Changing a nanobody against the 14-3-3-like protein GF14 phi

The target, GF14 phi from flowering plants, has this sequence: MAPSVKQTREDLICKAKLAEKAERYDDMVKFMEKIAVTCSGNLTVEERNLFASSFKSVIGTRRMAWRIVSSIGKKDESDGKEQQSEIARDYLTEIEIELTEICERILKLLDQKLIPAAKDADSKVSYLKLKGDYYRYMAEYMVGSERKDAAENTLKTYKAAQDIATKELTPASHLRLGLVLNFSVFYYEILNSSDKACALAKEAFEAAVSEMEGAEGDESFADSAMIIQLLRDNLKLWTGEDEDEIMEPSE

The starting nanobody, numbered sequentially along its chain, is: EVQLVESGGGLVQPGGSLRLSCAASGFTLRNLDAAWFRQAPGKEREFVAESTRDGGTRYGASVVGRFTMSRDDSKNTVYLQMNSLRAEDTAVYYCAAGPDFRTLNGLGYWGQGTLVTVSS

In silico complex, binder last:
């Protein structure tokens, strides 16, 4: 039996890192997909982070493009530039096709490979959060029943992740806090429910600060402290409340 | 290149006024939320004002009634008019905007800040 010339797992990781540095993100995604498939979804922490980063990079350019073209198209419409507005709408449709293709690509890998293989709470929460994130991205540009379906899948998936995170992870866990951050943004931006967004963010913020009390300067909480600041920023933005009111202990 | 650039900071006497600008390049602010934050030396970053994509505005309790946020979509710029300035308004003022500046590692943009000093 001749030796296989197939890429090894270690070679694929190296190529993914090179592709990232070279800003070849489509290649980076391809290498990380191959790892996910050939290892039956059993990724290391490093591989999980590279996988998420690769898809964030490819979806990110399309999400920004969508926002820019949408804004230009709305301005053209309000200015009475009918032909230009119609061209922008057509181009938005092309971008939305790409967005859907990327989202469905990662959701399929999550559902068929990564989530079924996840054994520990960290992996489960990470993959479910990622699944919720990509349904949320679909809801950003979808309308009507498709938007409603994407939002329902986002809610269901974030709740499943939250159930695991509250049971298995401490309040100051950066994975638990990162989930709550994105989940609260989903309530605010997609469901237009500022009350639920603020309640979720405030509860998580207060519980995390309470756990970290007396551990000032502990490097193990550096990532958590950054996310706590983002939760605080969002709460202040969403409520306009005084800093003192946001930081009051809950019952 | 995509960025936000704040300008208009400087030294002002108590009771005075300043107008800060935040200009976007590489993307348009129309249909995006934009916000101002500030950070005084040794303090946590504090919310100042928001202009929502739907045309609403909101203000932090410490500045309501004194500060006014506005937009000029033709210049791709948001503004913060600061009146009746006090010593405690001394801070670096930051602008944030974009499709996703509220999530971890999101597609949002923050400026580098502009210093406002209120001193007699």
């Amino acid at each position: 039996m001749a030796p296989s010339v197939k890429q090894t797992r270690e070679d694929l990781i190296c190529k993914a890192k090179l592709a990232e540095k070279a800003e070849r993100y489509d290649d980076m995604v391809k290498f990380m997909e191959k790892i996910a498939v050939t290892c039956s979804g059993n990724l290391t922490v490093e591989e999980r982070n590279l996988f998420a980063s690769s898809f964030k990079s490819v979806i990110g350019t399309r999400r920004m493009a969508w926002r820019i073209v949408s804004s230009i198209g709305k301005k053209d419409e309000s200015d009475g530039k009918e032909q230009q507005s119609e061209i922008a709408r057509d181009y938005l449709t092309e971008i939305e096709i790409e967005l859907t293709e990327i989202c469905e690509r990662i959701l399929k890998l999550l559902d068929q490979k990564l989530i079924p293989a996840a054994k520990d709470a960290d992996s489960k929460v990470s993959y479910l959060k990622l699944k919720g994130d990509y349904y949320r991205y679909m809801a950003e540009y979808m309308v009507g029943s498709e938007r409603k379906d994407a939002a329902e899948n986002t809610l269901k998936t974030y709740k499943a992740a939250q159930d695991i995170a509250t049971k298995e992870l401490t309040p100051a866990s950066h994975l638990r806090l990162g989930l709550v951050l994105n989940f609260s943004v989903f309530y605010y931006e997609i469901l237009n429910s500022s009350d639920k967004a603020c309640a979720l963010a405030k509860e998580a913020f207060e519980a995390a600060v309470s756990e970290m009390e007396g551990a000032e300067g502990d490097e193990s909480f550096a990532d958590s402290a950054m996310i706590i600041q983002l939760l605080r920023d969002n709460l202040k933005l969403w409520t306009g409340e005084d800093e003192d009111e946001i930081m009051e202990p809950s019952e | 290149e995509v960025q936000l650039v704040e300008s208009g900071g400087g030294l002002v006497q108590p009771g005075g006024s300043l107008r800060l600008s935040c200009a976007a390049s590489g993307f348009t602010l129309r249909n995006l939320d934009a916000a101002w934050f500030r950070q005084a030396p040794g303090k946590e970053r504090e919310f100042v004002a928001e202009s929502t994509r739907d045309g609403g505005t909101r203000y932090g309790a410490s500045v309501v009634g004194r500060f006014t946020m506005s937009r000029d979509d033709s210049k791709n710029t948001v503004y913060l008019q600061m009146n009746s300035l006090r010593a405690e308004d001394t801070a670096v003022y930051y602008c944030a905007a974009g499709p996703d500046f509220r999530t971890l590692n999101g597609l949002g943009y923050w400026g580098q800040g502009t210093l406002v000093t209120v001193s007699s």

The site is almost entirely helical. It includes the target's basic K56, R63, R67, K129 and R136, nonpolar M64, I68, L181 and L237, and acidic E189 and D233. All structures and binding effects here come from prediction, not from laboratory tests. Each trial is compared with the parent, the best design so far.

What does G106D+Y109I do in CDR3?

It is predicted to be roughly neutral, and the parent stays. Isoleucine keeps the tyrosine's contact with target M64 and adds I68, while the aspartate finds no steady partner. The pose also shifts: the binder's R58 gains contact with target D233, but framework contacts with D233 and L237 are lost. Gains and losses may cancel.

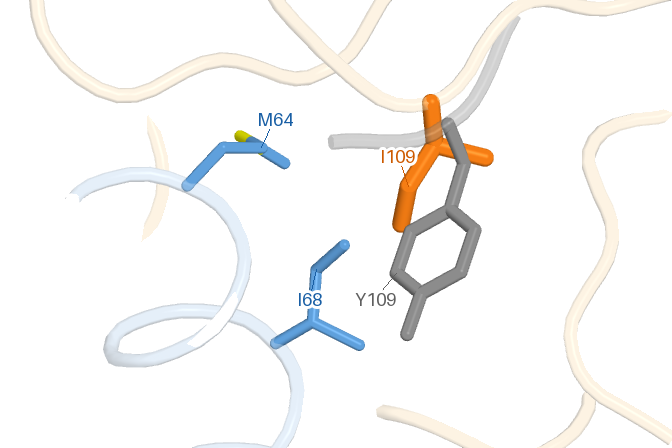
Y109I beside target M64 and I68, with the old binder laid onto the new pose; close-ups show old side chains in gray, new ones in orange and target residues in blue. Here and below, any dashes link polar atoms that lie close in one sampled model; the text goes by what most predictions agree on, which may be fewer bonds.

How does G55R+T103S+N105G fare?

It ranks better and becomes the parent. Position 55 in CDR2 has no steady contact either way. In CDR3, T103 rests against target N182 and V185, which the smaller serine only brushes, and glycine at 105 gives up a backbone hydrogen bond to target K56. Between them, the binder's L104 gains a backbone hydrogen bond to target N182. Smaller neighbors may let it settle, though no change is isolated.

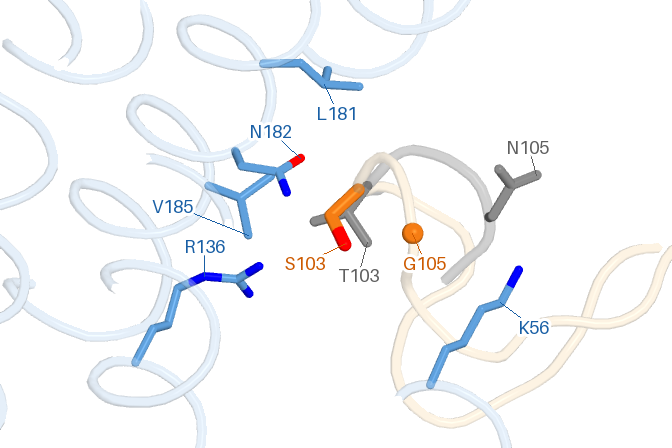
T103S and N105G with target K56, R136, L181, N182 and V185.

What about P99M+Y109I?

The predicted effect is negative, with no reliable pose, so the parent stays. The binder's P99 lies against target R63, M64 and R67, with a backbone hydrogen bond to R67, and Y109 touches M64. Since Y109I appeared earlier in a neutral pair, suspicion leans toward losing the proline, whose ring may brace CDR3.

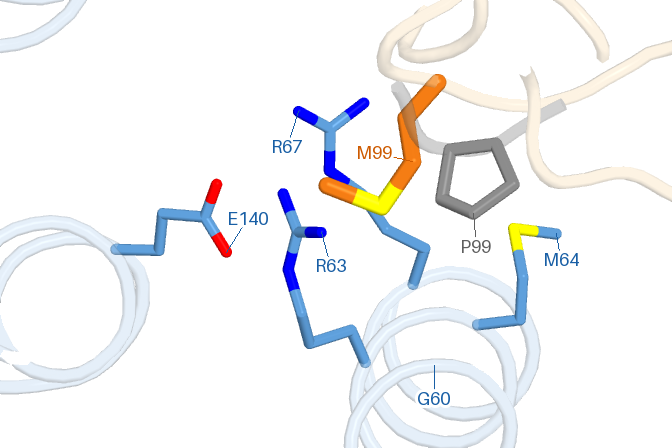
P99M with target G60, R63, M64, R67 and E140.

What happens with S103N+G105A?

This pair ranks far worse and is dropped. The parent's serine grazes target R136, L181, N182 and V185, and its glycine grazes K56 and Y137. The variant cannot be placed with confidence. Both replacements are larger and might crowd the loop, but asparagine at 105 fitted in the starting design, so size there is an incomplete explanation.

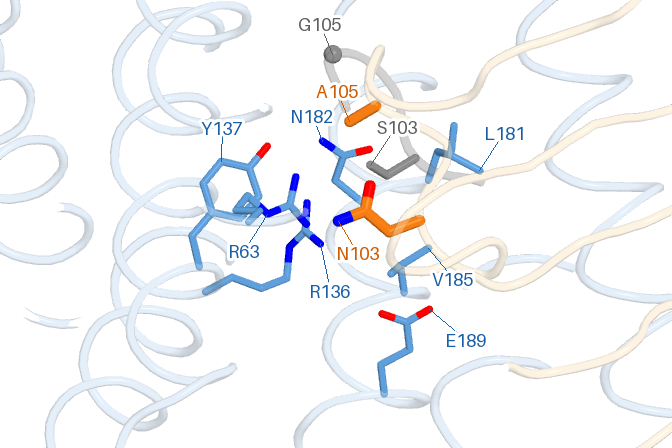
S103N and G105A near target R136, Y137, L181, N182 and V185, with the variant laid onto the parent's pose.

Where does T28V+D100R+R102K lead?

It is predicted to be strongly deleterious, leaves the pose uncertain and is discarded. The binder's T28 only skims target I68, and R102 contacts N234 and L237. Its D100 forms salt bridges with target R63 and R136. An arginine there would face like charges, a plausible cause, although the other changes may contribute.

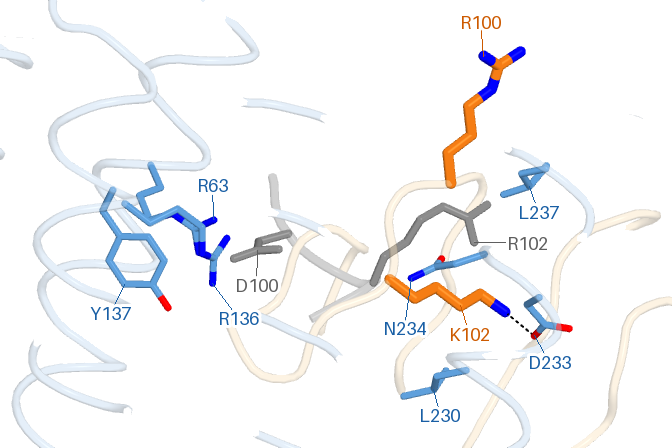
D100R and R102K with target R63, R136, N234 and L237.

What does R30Y do in CDR1?

The predicted effect is positive, and the change is carried forward. Arginine makes only glancing contact with target I68, whereas tyrosine packs against S71 and I72. An uncharged ring probably suits this partly nonpolar helix face, which has lysines nearby.

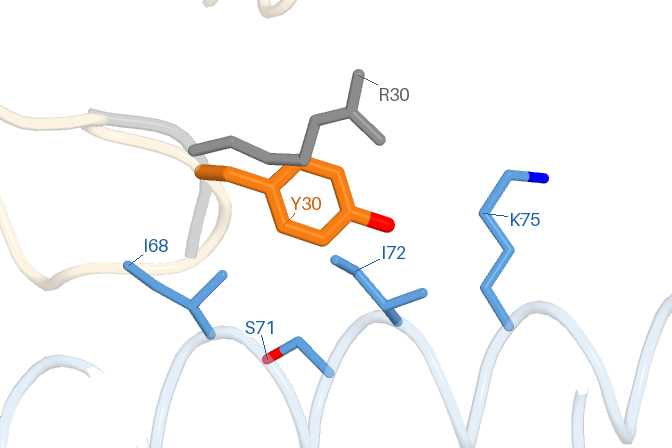
R30Y with target I68, S71, I72 and K75.

How does R53Y+R102Y compare?

It ranks far worse, with no dependable pose, and the parent stands. Tyrosine at 53 in CDR2 removes a positive charge near target R67, which might seem helpful. However, the binder's R102 forms a salt bridge with target E189, lies against N234 and L237, and hydrogen-bonds to N234 through its backbone. Tyrosine cannot supply that salt bridge, which may be part of the cost.

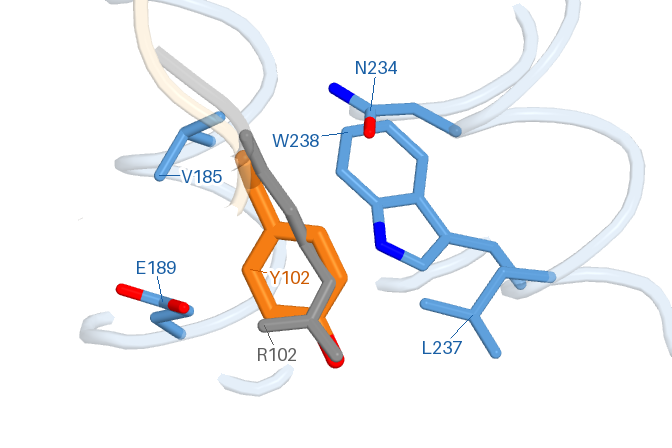
R102Y with target V185, E189, N234, L237 and W238.

What comes of Y30Q?

The change is predicted to be deleterious, so tyrosine stays. Glutamine loses the packing on target S71 and I72 and merely brushes I68, as arginine did. Together, these variants suggest that removing the charge is not enough, and that the ring's broad surface matters in this parent.

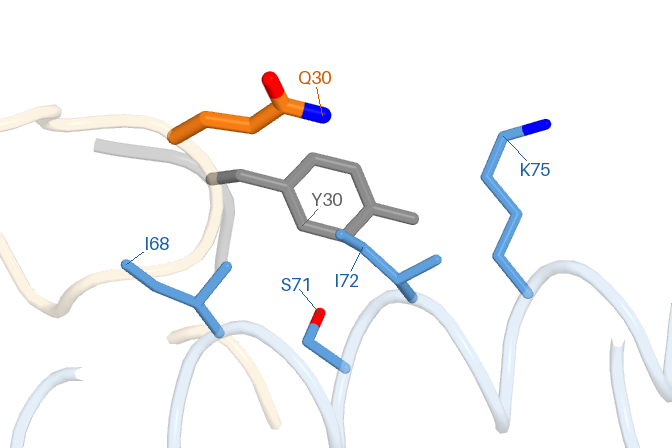
Y30Q with target I68, S71, I72 and K75.

What is the effect of D54N+G106D+L107R?

The predicted effect is strongly negative, and the set is discarded. The binder's D54 has no steady partner, G106 lightly touches target K56, R63 and Y137, and L107 sits against G60 and M64. The variant has no trustworthy pose. G106D was tolerated in an earlier pair, so a likelier culprit may be arginine at 107, which brings charge to a nonpolar contact near target R63.

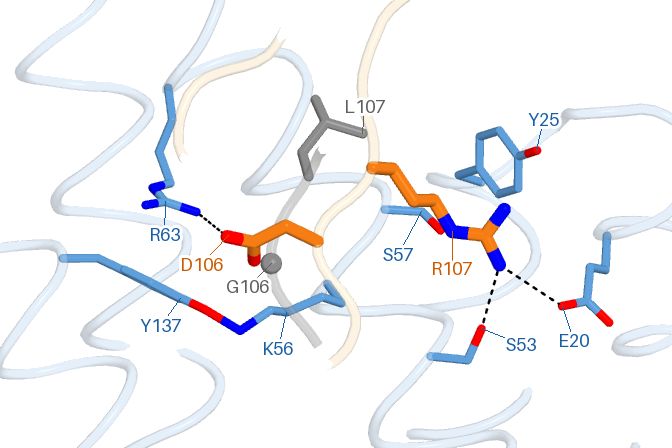
G106D and L107R with target K56, S57, R63 and Y137.

How about T28N+T52N?

This pair ranks better and becomes the parent. Asparagine at 28 in CDR1 touches target I68 just as threonine does, and position 52 in CDR2 has no steady contact before or after. The framework's F47 loses contact with target K236. The contacts do not explain the gain.

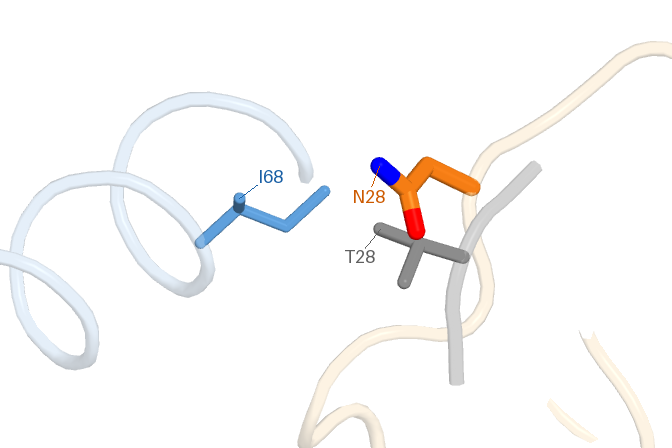
T28N beside target I68.

What follows from L29I+L104I?

It is predicted to be beneficial, and both changes are kept. Neither residue at 29 touches the target steadily. At 104, leucine packs on target K129 and I227, with backbone hydrogen bonds to K129 and N182. Isoleucine keeps the N182 bond and packs on G178 and L181 instead, perhaps a closer fit for its branched shape. Elsewhere, the binder's Y30 leaves target S71 and I72, its N31 meets I68 and I72, and its D54 forms a salt bridge with K74. Either change could be responsible.

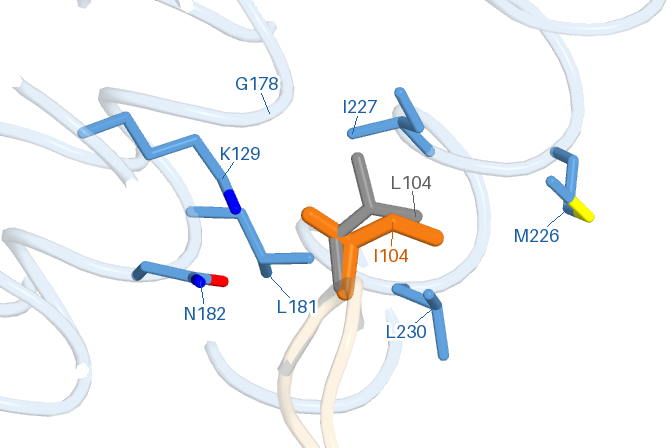
L104I with target K129, G178, L181, N182 and I227.

What does Y59A+F101R bring?

The pair ranks far worse and is dropped, with no pose reliable enough to read. The binder's Y59 has no steady target contact and F101 only grazes target L230, so contacts explain little. The rings may support the nanobody's own shape, or another positive charge may be unwelcome at this site.

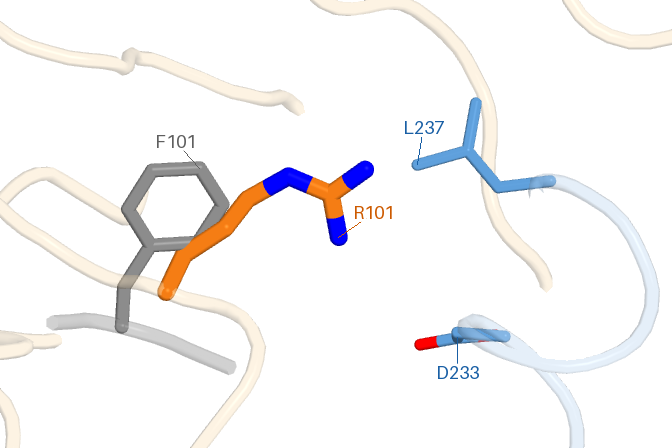
F101R with target D233 and L237.

How does G56K+I104T turn out?

Its predicted effect is negative, and the parent stays. The binder's new K56 in CDR2 just reaches target D244, where glycine had no steady contact. Threonine at 104 hydrogen-bonds to target K129 and N182 and touches I227, but gives up isoleucine's packing on G178 and L181. The binder's Y30 regains target I72, while N31 loses I68 and I72, R58 loses its hydrogen bond to Y188, and R53 comes near the like-charged R67. The added hydrogen bonds apparently do not repay these losses, though neither change is isolated.

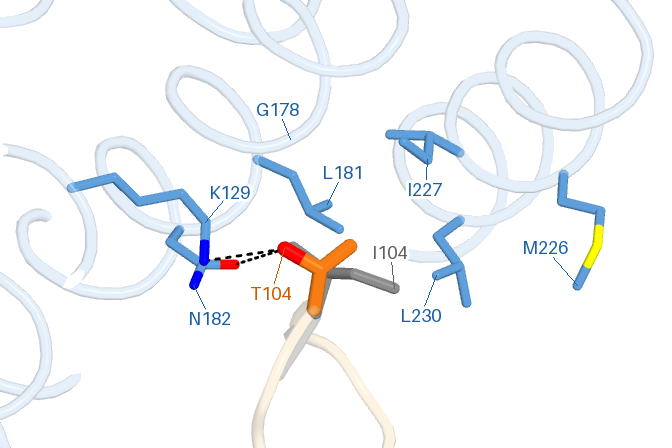
I104T with target K129, G178, L181, N182 and I227.

What happens with Y30H+D100K+L107Q?

The set is predicted to be strongly deleterious, yields no convincing pose and is discarded. In this parent, Y30 has no steady contact, L107 rests on target G60, and D100 pairs with target R63 and R136. Lysine at 100 reverses that charge, as arginine did earlier. Both results fit a preference for an acid, although each involved other changes.

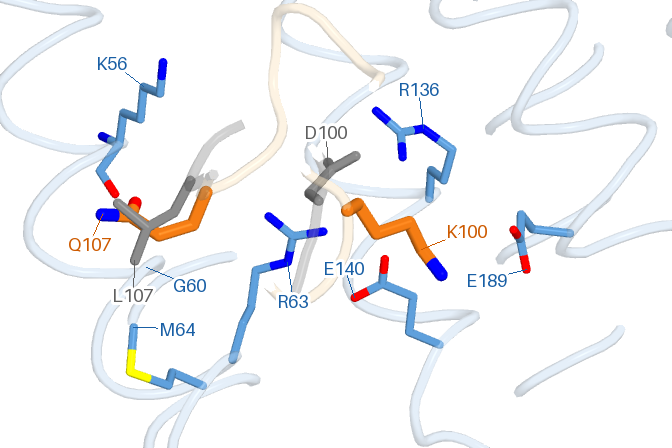
D100K and L107Q with target G60, R63, M64 and R136.

Which design ranks best overall?

It carries T28N+L29I+R30Y+T52N+G55R+T103S+L104I+N105G, ranks far better than the start and has a confidently predicted interface.

Its sequence is: EVQLVESGGGLVQPGGSLRLSCAASGFNIYNLDAAWFRQAPGKEREFVAESNRDRGTRYGASVVGRFTMSRDDSKNTVYLQMNSLRAEDTAVYYCAAGPDFRSIGGLGYWGQGTLVTVSS

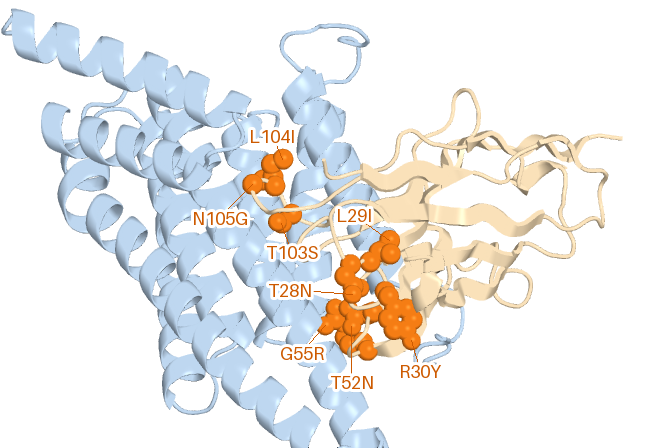
The final complex, with the target pale blue, the binder pale orange and side chains that differ from the start as orange spheres.

What does this target want from a binder?

The predictions favor a CDR3 with proline at 99 against target R63 and M64, an acid at 100 between target R63 and R136, and arginine at 102 along target N234 and L237. They favor nonpolar side chains at 104 and 107, with I104 against target G178 and L181 and its backbone bonded to N182. Small residues flank it in the best design.

Around this loop, the binder's F27, N28, N31 and L32 cover the target helix from M64 to I72. Tyrosine at 30 is favored when tested alone, though its contact later disappears. The binder's D33, D54 and R45 pair with target R67, K74 and D233 respectively, while F47 and R58 rest on target L237. These contacts look worth preserving.

The predictions disfavor designs with a positive charge at 100, 101 or 107, a replacement for P99 or R102, or a polar residue at 104 or 107. Each warning comes from combined changes, so the blame on any single position remains an inference.